# A minibinder on the MG10 domain of a bacterial alpha-2-macroglobulin

The binder covered a stretch of β-strands and their adjoining loops, a surface mixing aromatic, polar and charged side chains. The target was a Bacteroidota protein containing a bacterial alpha-2-macroglobulin MG10 domain, and the binder was an 87-residue helical miniprotein.

Target sequence: MRRQYLNRAGQPIGNTFQQNDLVIVKITLQAPEAAGDIPNVAITDLLPAGLEIENPRIGAIRDITWATDAAQPDYLDLRDDRINLFTTATAAPKSFYYVARAVSKGTFKLGPISADAMYNAEYHSYNGSGVIKVE

Starting binder: SLLKEFKRLAEKSTIASFLLSRFLAVRDGNSPYPYELKSFKEQKKEVEEFAKAAAKIVKKNPDNERAREKLEIFELYIRLLEEAERQ

Folding the sequences together gives this model.
């Protein structure tokens, strides 16, 4: 499982953002081919303090048309500090998108994105801890 | 309270975080998307199946700490749902 940050044009921007810019978060989930489909996977993305959720669905942003691979989660919930998704992991990668905005200048802690399967004790993933910077 | 205890689990566990999210959405009647929200009763049936699966893994391999942790989370969540239904 991977988390990537993209600009409005869909280009990778690493972990350094400009204040007031959109930060599009792409989450890619893929099951090992040998495992088959893994149902009932929960995904949590902890939002770093310098970002605020702009939109839970990229399709609601008018000029963003490039995310044609966007998958629908079975469940999506937003909190002030996190996003929770629920889905089936398949051998074909699924990409989920949400839109944040860089609002406060600074350097902020970035926790890993995590996935865990309800039924399968062996399927879990943690990725991408570090920092973000808003200039 | 059971809710306070479950909130602490949700700080450390993706599974607990998801379950808590769904619990609060139903309790508060507030979901940002028109997803079909499972009632507390429907959630209980679902989570009992999850707990049954976790218990089977623990019985087969008692040293599987991830399966034991999931079982504990599911059992606590079932108690939370039962408490909420009594209110």
């Amino acid at each position: 499982m991977r988390r990537q940050y993209l600009n409005r044009a869909g280009q990778p921007i690493g972990n350094t953002f400009q204040q007031n810019d959109l930060v599009i978060v792409k989450i890619t989930l893929q099951a090992p081919e040998a495992a088959g489909d893994i149902p009932n996977v929960a995904i949590t993305d902890l939002l770093p303090a310098g970002l605020e959720i702009e939109n839970p669905r990229i399709g609601a942003i008018r000029d963003i048309t490039w995310a044609t691979d966007a998958a629908q989660p079975d469940y999506l919930d937003l909190r002030d500090d996190r996003i929770n998704l629920f889905t089936t992991a398949t051998a074909a990668p699924k990409s989920f998108y949400y839109v944040a905005r860089a609002v406060s200048k600074g350097t902020f802690k970035l926790g890993p994105i995590s996935a865990d399967a309800m039924y399968n004790a062996e399927y879990h993933s943690y990725n991408g801890s570090g920092v973000i910077k808003v200039e | 309270s059971l809710l306070k205890e479950f909130k602490r689990l949700a700080e450390k566990s993706t599974i607990a975080s998801f379950l808590l999210s769904r619990f609060l959405a139903v309790r508060d009647g507030n979901s940002p998307y028109p997803y079909e929200l499972k009632s507390f009763k429907e959630q209980k049936k679902e989570v009992e199946e999850f707990a049954k699966a976790a218990a089977k893994i623990v019985k087969k391999n008692p040293d599987n700490e991830r399966a034991r942790e999931k079982l504990e989370i599911f059992e606590l969540y079932i108690r939370l749902l039962e408490e909420a239904e009594r209110q």

All structures and all shifts in binding described here were computed, and none was checked by experiment. Each mutant was made from, and compared with, the template, meaning the most favored design up to that point.

## The contact faces of helices 2 and 4

The first mutation, p.Ser21Arg, replaced a helix 2 serine that hydrogen-bonded to the target's Tyr75 and Asp77 and lay against Asn84. The mutant was predicted to bind much worse. It could not be placed reliably on the target, probably because a long arginine did not fit where a serine had sat so snugly.

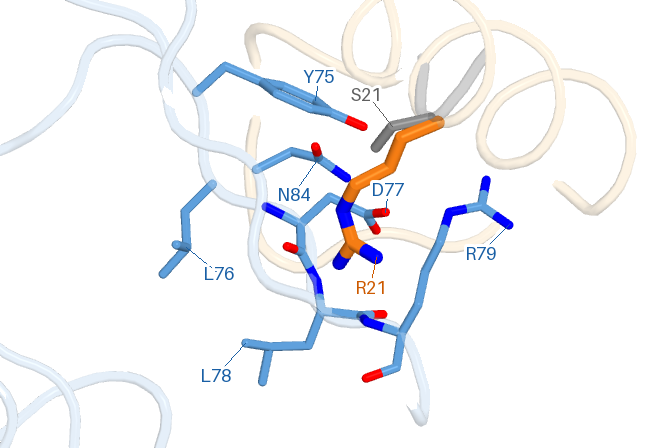
The p.Ser21Arg mutant laid onto the template's pose near target Tyr75, Asp77, Arg79 and Asn84, with the old side chain gray, the new one orange and target residues blue. Here and below, any dashes link polar atoms that lie close in one sampled model; a bond that most other predictions lack is treated as absent in the text.

Next, p.Pro32Arg and p.Glu46Asp altered residues that only grazed the target, at Leu76/Asp77 and Asn40 respectively. With them came p.Arg66Gln, at a helix 4 arginine that formed a salt bridge with target Asp116 and hydrogen-bonded to His124 and the Ala121 backbone. The calculation disfavored this mutant and found no convincing pose. Loss of the salt bridge was a plausible cause, though not an isolated one.

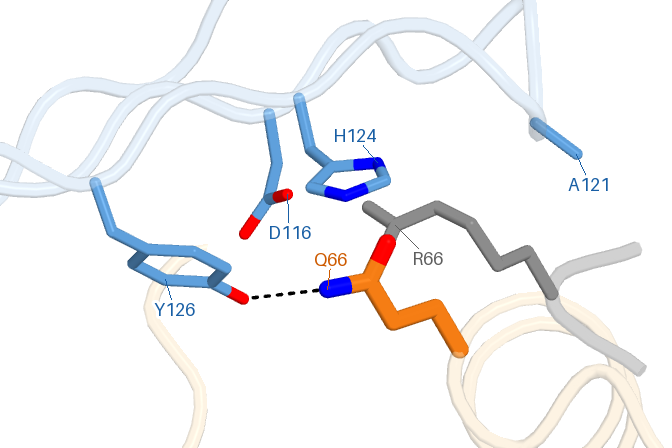
The p.Arg66Gln site with target Asp116, Ala121 and His124.

Another mutant combined p.Ile15His, p.Phe18Trp and p.Arg66Leu. Besides Arg66, it replaced Ile15, which rested on target Asp116 and Met118, and Phe18, which touched Ala42, Tyr75, Phe86 and Met118. The modelled interface deteriorated sharply, leaving no dependable pose. Tryptophan may have crowded the site, but a nonpolar contact had also been made polar and a charge removed.

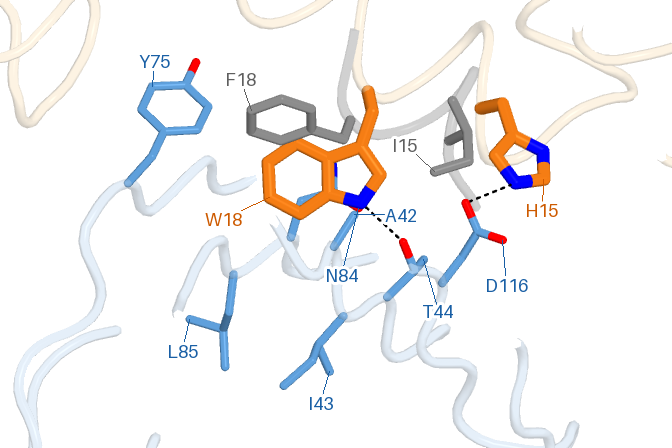
The p.Phe18Trp and p.Ile15His sites with target Ala42, Tyr75, Asn84 and Asp116.

The mutation p.Arg66Lys kept that charge, while p.Arg22Val and p.Phe74Val shortened side chains lying on target Tyr75 and Met118, respectively. Predicted binding was far worse, again without a trustworthy pose. Lysine cannot reproduce arginine's spread of hydrogen bonds and the valines offered less surface, so any of the three could have contributed.

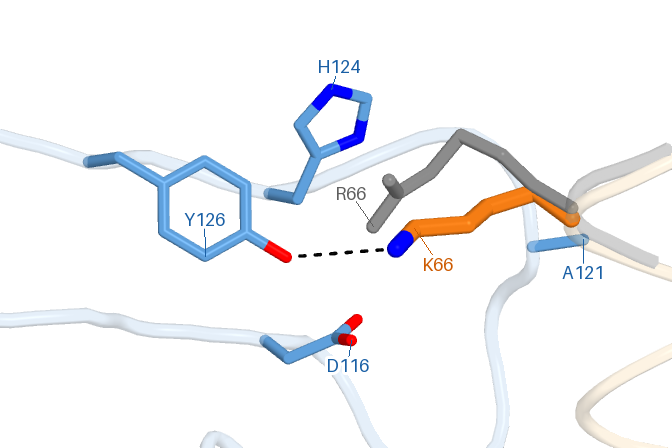
The p.Arg66Lys site with target Asp116, Ala121 and His124.

## The rim of the interface

On helix 2, p.Leu20Lys changed a leucine that just brushed target Arg79. The mutant was predicted to bind worse. The lysine put a positive charge near that arginine, suggesting repulsion, and elsewhere the binder's Ala53 lost touch with target Tyr119.

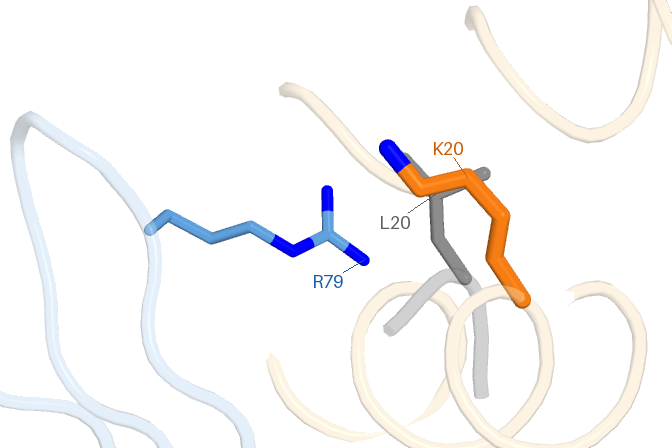
The p.Leu20Lys site beside target Arg79.

The mutation p.Lys70Arg enlarged a helix 4 residue that paired with target Asp116 and hydrogen-bonded to the backbone of Ala117 and Asn120. The modelled interface deteriorated. Arginine kept the salt bridge and the Ala117 bond, traded Asn120 for the Met118 backbone and leaned on Ala121. The binder's Arg66 gained a bond to target Tyr126, but its Thr14 lost contact with Asp116. The larger group may have unsettled its neighbors, although the contacts gave no clear answer.

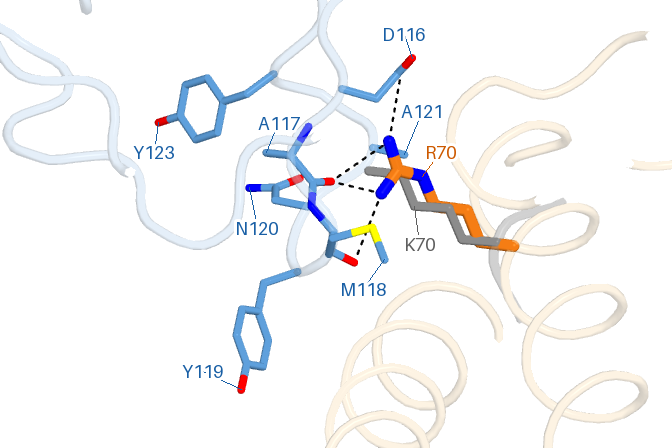
The p.Lys70Arg site with target Asp116, Ala117, Met118, Asn120 and Ala121.

On helix 3, p.Glu49Val replaced a glutamate at the very edge of target Tyr119. The calculation disfavored it. Valine made no lasting contact, and so small a loss hardly explained the result; valine's poor suitability for helices may have mattered.

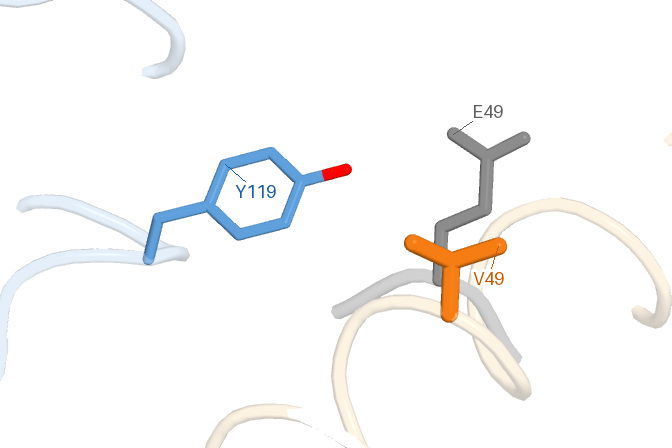
The p.Glu49Val site near target Tyr119.

## The binder's loop and the neighboring helices

In the loop after helix 2, p.Pro34Ala replaced a proline that had no persistent contact with the target. The modelled interface improved, and this mutant became the template. Ala34 lay against target Tyr75 and made a main-chain hydrogen bond with Leu76. The binder's Ser31 gained a bond to Asp77 and its Ser21 a backbone bond to Arg79, while its Tyr35 shifted from Asp74 to Gln72. Proline has a constrained backbone and no amide hydrogen, so removing it probably let the loop pair with the target strand.

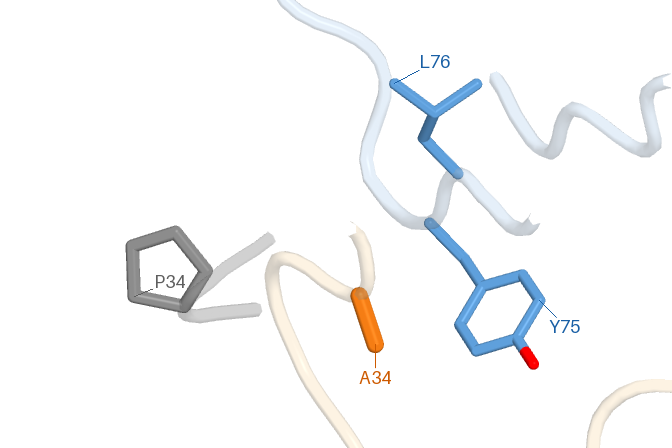
The p.Pro34Ala site with target Tyr75 and Leu76, the old binder laid onto the new pose.

Then came p.Ala10His, p.Glu46Gln and p.Ala53Lys together. Ala10 had a backbone hydrogen bond with target Arg82, Glu46 skimmed Asn40 and Phe86, and Ala53 touched Tyr119. The mutant was predicted to bind worse. His10 lay against Arg82 without the hydrogen bond, while the other two positions kept their partners. The missing bond was a possible cause, but the mutations were not separated.

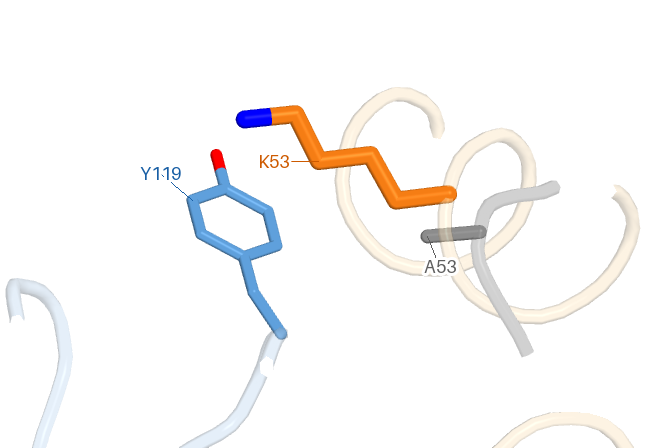
The p.Ala53Lys site beside target Tyr119.

The mutations p.Phe18Gly, p.Arg22Met and p.Glu36Gly removed the ring that touched target Ala42, Tyr75, Phe86 and Met118, the arginine on Tyr75, and a loop glutamate that grazed Asp74 and Tyr75. The calculation strongly favored this mutant, which became the template.

Both glycines made only glancing contact, but Met22 lay against target Tyr75 and Phe86 and made a backbone hydrogen bond to Tyr75. The binder's Tyr35 gained a main-chain bond with Leu76 and a bond to Gln72. Its Ala34 moved from Tyr75 to Asp77, which Ser21 released. One reading was that removing the ring let helix 2 settle differently, with flexible, nonpolar methionine covering the aromatics. That fitted the earlier result with tryptophan at position 18, though no single mutation could be credited.

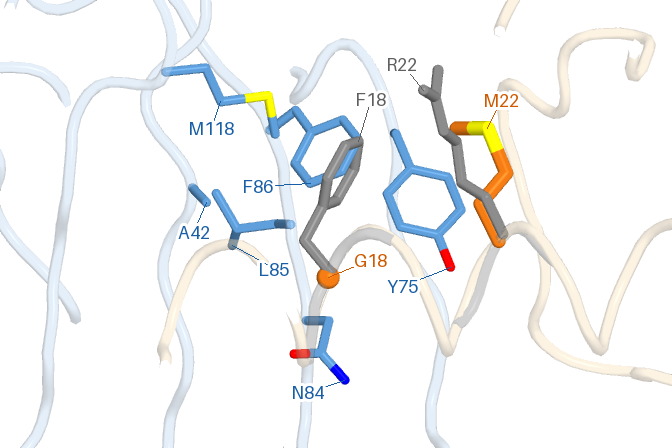
The p.Phe18Gly and p.Arg22Met sites with target Ala42, Tyr75, Phe86 and Met118.

The next mutant carried p.Ser21Asn, p.Ala25Tyr and p.Tyr35Asn. Ser21 hydrogen-bonded to target Tyr75 and touched Asn84, Ala25 sat lightly by Asp77 and Arg79, and Tyr35 engaged Gln72 and the Leu76 backbone. Predicted binding was much worse, and no reliable pose emerged. Added bulk on helix 2 may have caused crowding, as suspected for Arg21, though the loop had also lost its tyrosine.

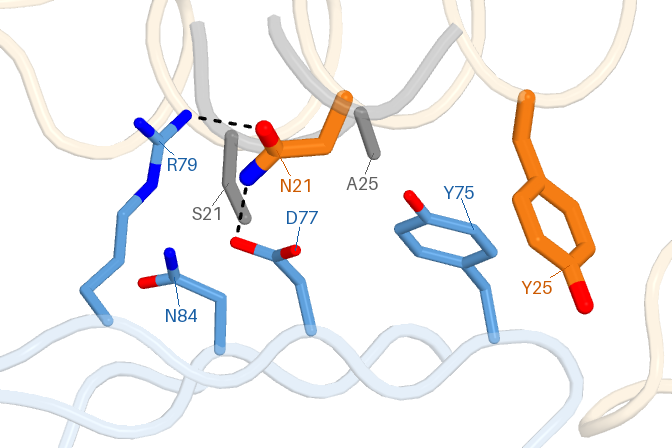
The p.Ser21Asn and p.Ala25Tyr sites with target Tyr75, Asp77, Arg79 and Asn84.

Position 25 changed again in p.Ala25Leu, accompanied by p.Asp28Glu, at a residue with no stable contact, and p.Tyr33Pro, at a ring resting on target Pro56 and Leu78. The modelled interface deteriorated markedly. Leu25 reached Asp77, Glu28 stayed clear of the target, and Pro33 only brushed Arg57. Among other shifts, the binder's Ser31 lost its bond to Asp77. Proline probably both stiffened the loop and forfeited a hydrophobic contact, while leucine was an awkward neighbor for a carboxylate.

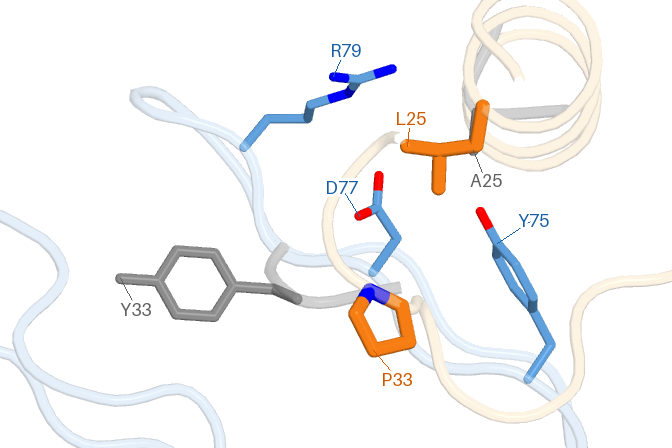
The p.Tyr33Pro and p.Ala25Leu sites with target Tyr75, Asp77 and Arg79, the old binder laid onto the new pose.

The combination of p.Leu24Val, p.Tyr35Arg and p.Leu37Gln altered a residue with a backbone bond to target Arg79, the tyrosine at Gln72 and Leu76, and a leucine on Tyr75. It was disfavored by the calculation. Val24 touched Arg79 without the bond, and Gln37 still met Tyr75. Arg35 kept the main-chain bond to Leu76 but lost Gln72, hinting that backbone pairing was only part of this position's contribution.

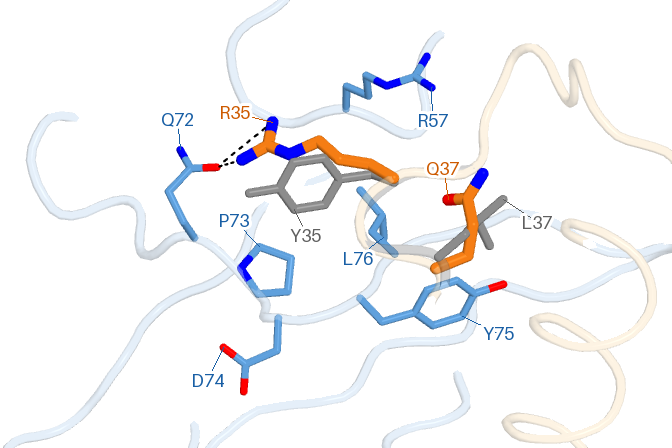
The p.Tyr35Arg and p.Leu37Gln sites with target Gln72, Tyr75 and Leu76.

## Around the target's arginines, Met118 and Tyr75

The mutation p.Ser17Asp replaced a serine hydrogen-bonded to target Arg82 and Asn84. It came with p.Asn30Gly, at a loop residue with no regular partner, and p.Phe74Tyr, at the ring on Met118. This mutant was predicted to bind better and became the template.

Asp17 formed salt bridges with target Arg79 and Arg82 and hydrogen bonds with Thr44 and Asn84. Tyr74 kept the Met118 contact and added a bond to its backbone, while Gly30 grazed Asp77. The binder's Ser31 gained a backbone bond to Asp77, and its Tyr35 exchanged the Gln72 bond for one to the Pro73 backbone. Charge complementarity and the new hydroxyl both plausibly helped, in unknown proportions.

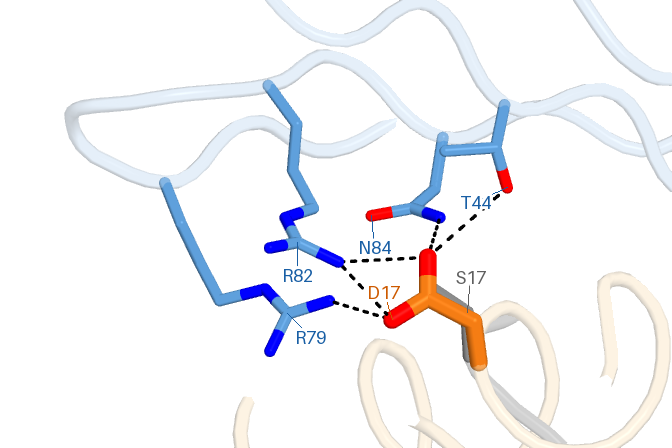
The p.Ser17Asp site with target Thr44, Arg79, Arg82 and Asn84.

Aromatic substitutions followed: p.Leu19Phe, p.Tyr35Phe and p.Phe50Tyr. Leu19 lightly touched target Phe86 and Met118, and Phe50 lay against Asn40, Met118 and Tyr119. Tyr35 contacted Arg57, Gln72, Pro73 and Leu76, with its bond to the Pro73 backbone. The calculation strongly disfavored the mutant and could not position it with confidence. Phe35 lacked the hydroxyl presumably behind that bond, and the other two mutations may have crowded Met118.

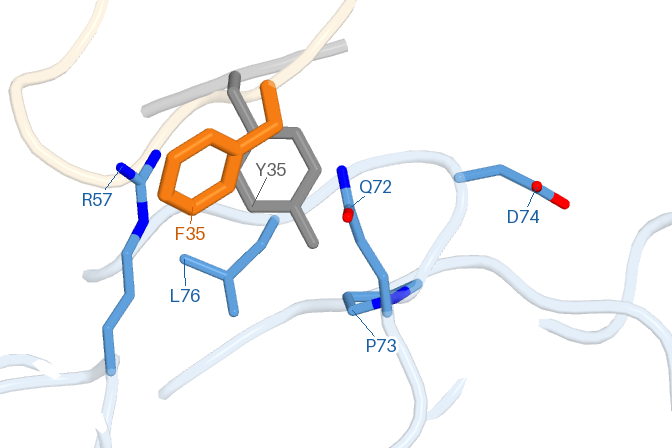
The p.Tyr35Phe mutant laid onto the template's pose, with target Arg57, Gln72, Pro73 and Leu76.

The mutation p.Tyr35Arg returned alongside p.Met22Pro, at the methionine on target Tyr75 and Phe86, and p.Lys70Gln, at a lysine now bonded to the Ala117 backbone. The mutant was predicted to bind far worse. Pro22 touched Tyr75 but lost Phe86 and the backbone bond. Arg35 held Gln72 and Leu76 but not Arg57 or Pro73, and Gln70 bonded to the Ala117 and Ala121 backbone. The binder's Thr14 lost Ala42, Ser114 and Ala115 while gaining a bond to Asp116, suggesting that proline had distorted helix 2.

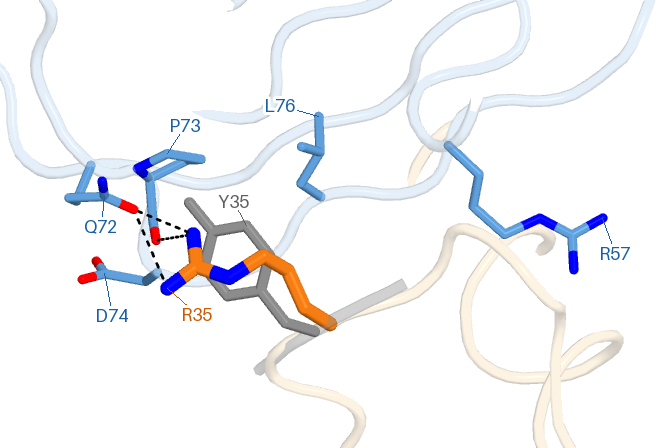
The p.Tyr35Arg site with target Arg57, Gln72, Pro73 and Leu76.

The mutations p.Asp17Glu, p.Met22Ile and p.Glu49Ala changed the aspartate between the target's arginines, the methionine on Tyr75 and Phe86, and the glutamate skimming Tyr119. The modelled interface deteriorated greatly. Glu17 kept its salt bridges and the Asn84 bond but lost Thr44. Ile22 kept its aromatic partners but not the backbone bond, and Ala49 made no consistent contact. The binder's Ser31 also lost its backbone bond to Asp77. Side-chain length and branching seemed to matter even with the chemistry conserved, though these modest changes did not fully explain so large a drop.

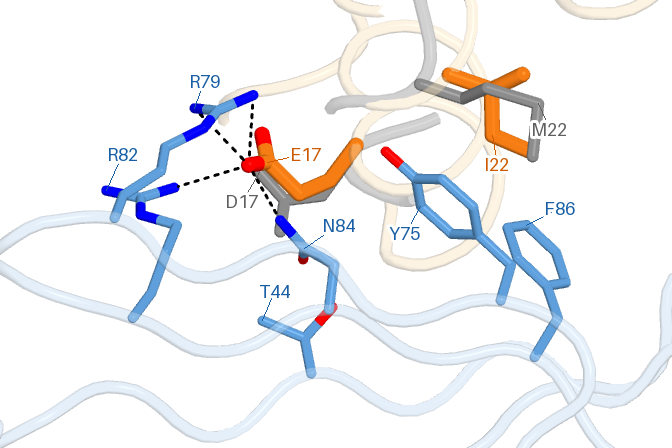
The p.Asp17Glu and p.Met22Ile sites with target Thr44, Tyr75, Arg79, Arg82 and Phe86.

## The whole interface

The best design carried p.Ser17Asp, p.Phe18Gly, p.Arg22Met, p.Asn30Gly, p.Pro34Ala, p.Glu36Gly and p.Phe74Tyr. It was predicted to bind far better than the starting binder, with a confidently modelled interface.

Final binder: SLLKEFKRLAEKSTIADGLLSMFLAVRDGGSPYAYGLKSFKEQKKEVEEFAKAAAKIVKKNPDNERAREKLEIYELYIRLLEEAERQ

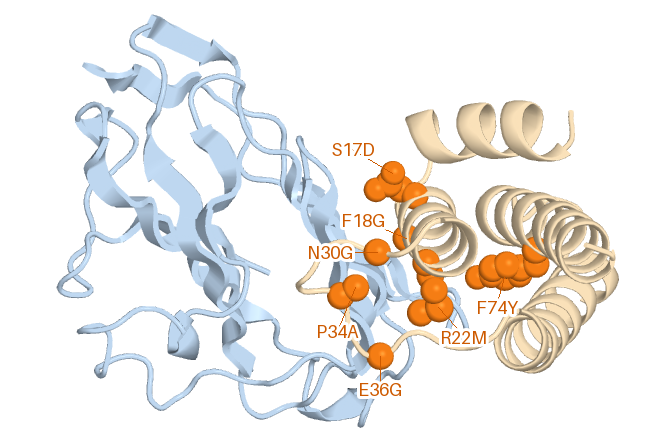
The final complex, with the target pale blue, the binder pale orange and the side chains that differ from the start shown as orange spheres.

On helix 2, the predictions favored a short acidic side chain at binder position 17, facing target Arg79 and Arg82, and a small polar one at 21. They also favored glycine at 18 together with methionine at 22, over target Tyr75 and Phe86. Binder Thr14 and Ile15 covered the region of target Asp116.

In the loop, they favored a backbone free to pair with target Leu76, with alanine at binder position 34, serine at 31 bonding to Asp77, and tyrosines at 33 and 35. On helices 3 and 4, the favored design kept aromatics at 50 and 74 against target Met118, Arg66 paired with Asp116, and Lys70 bonded to the Ala117 backbone.

Single mutations argued against arginine at binder positions 21 and 70, lysine at 20, valine at 49 and proline at 34. With less certainty, since the evidence came from combined mutations, the predictions also favored avoiding bulk at 18 and 25, proline at 22 or 33, and replacement of Tyr35 or Arg66.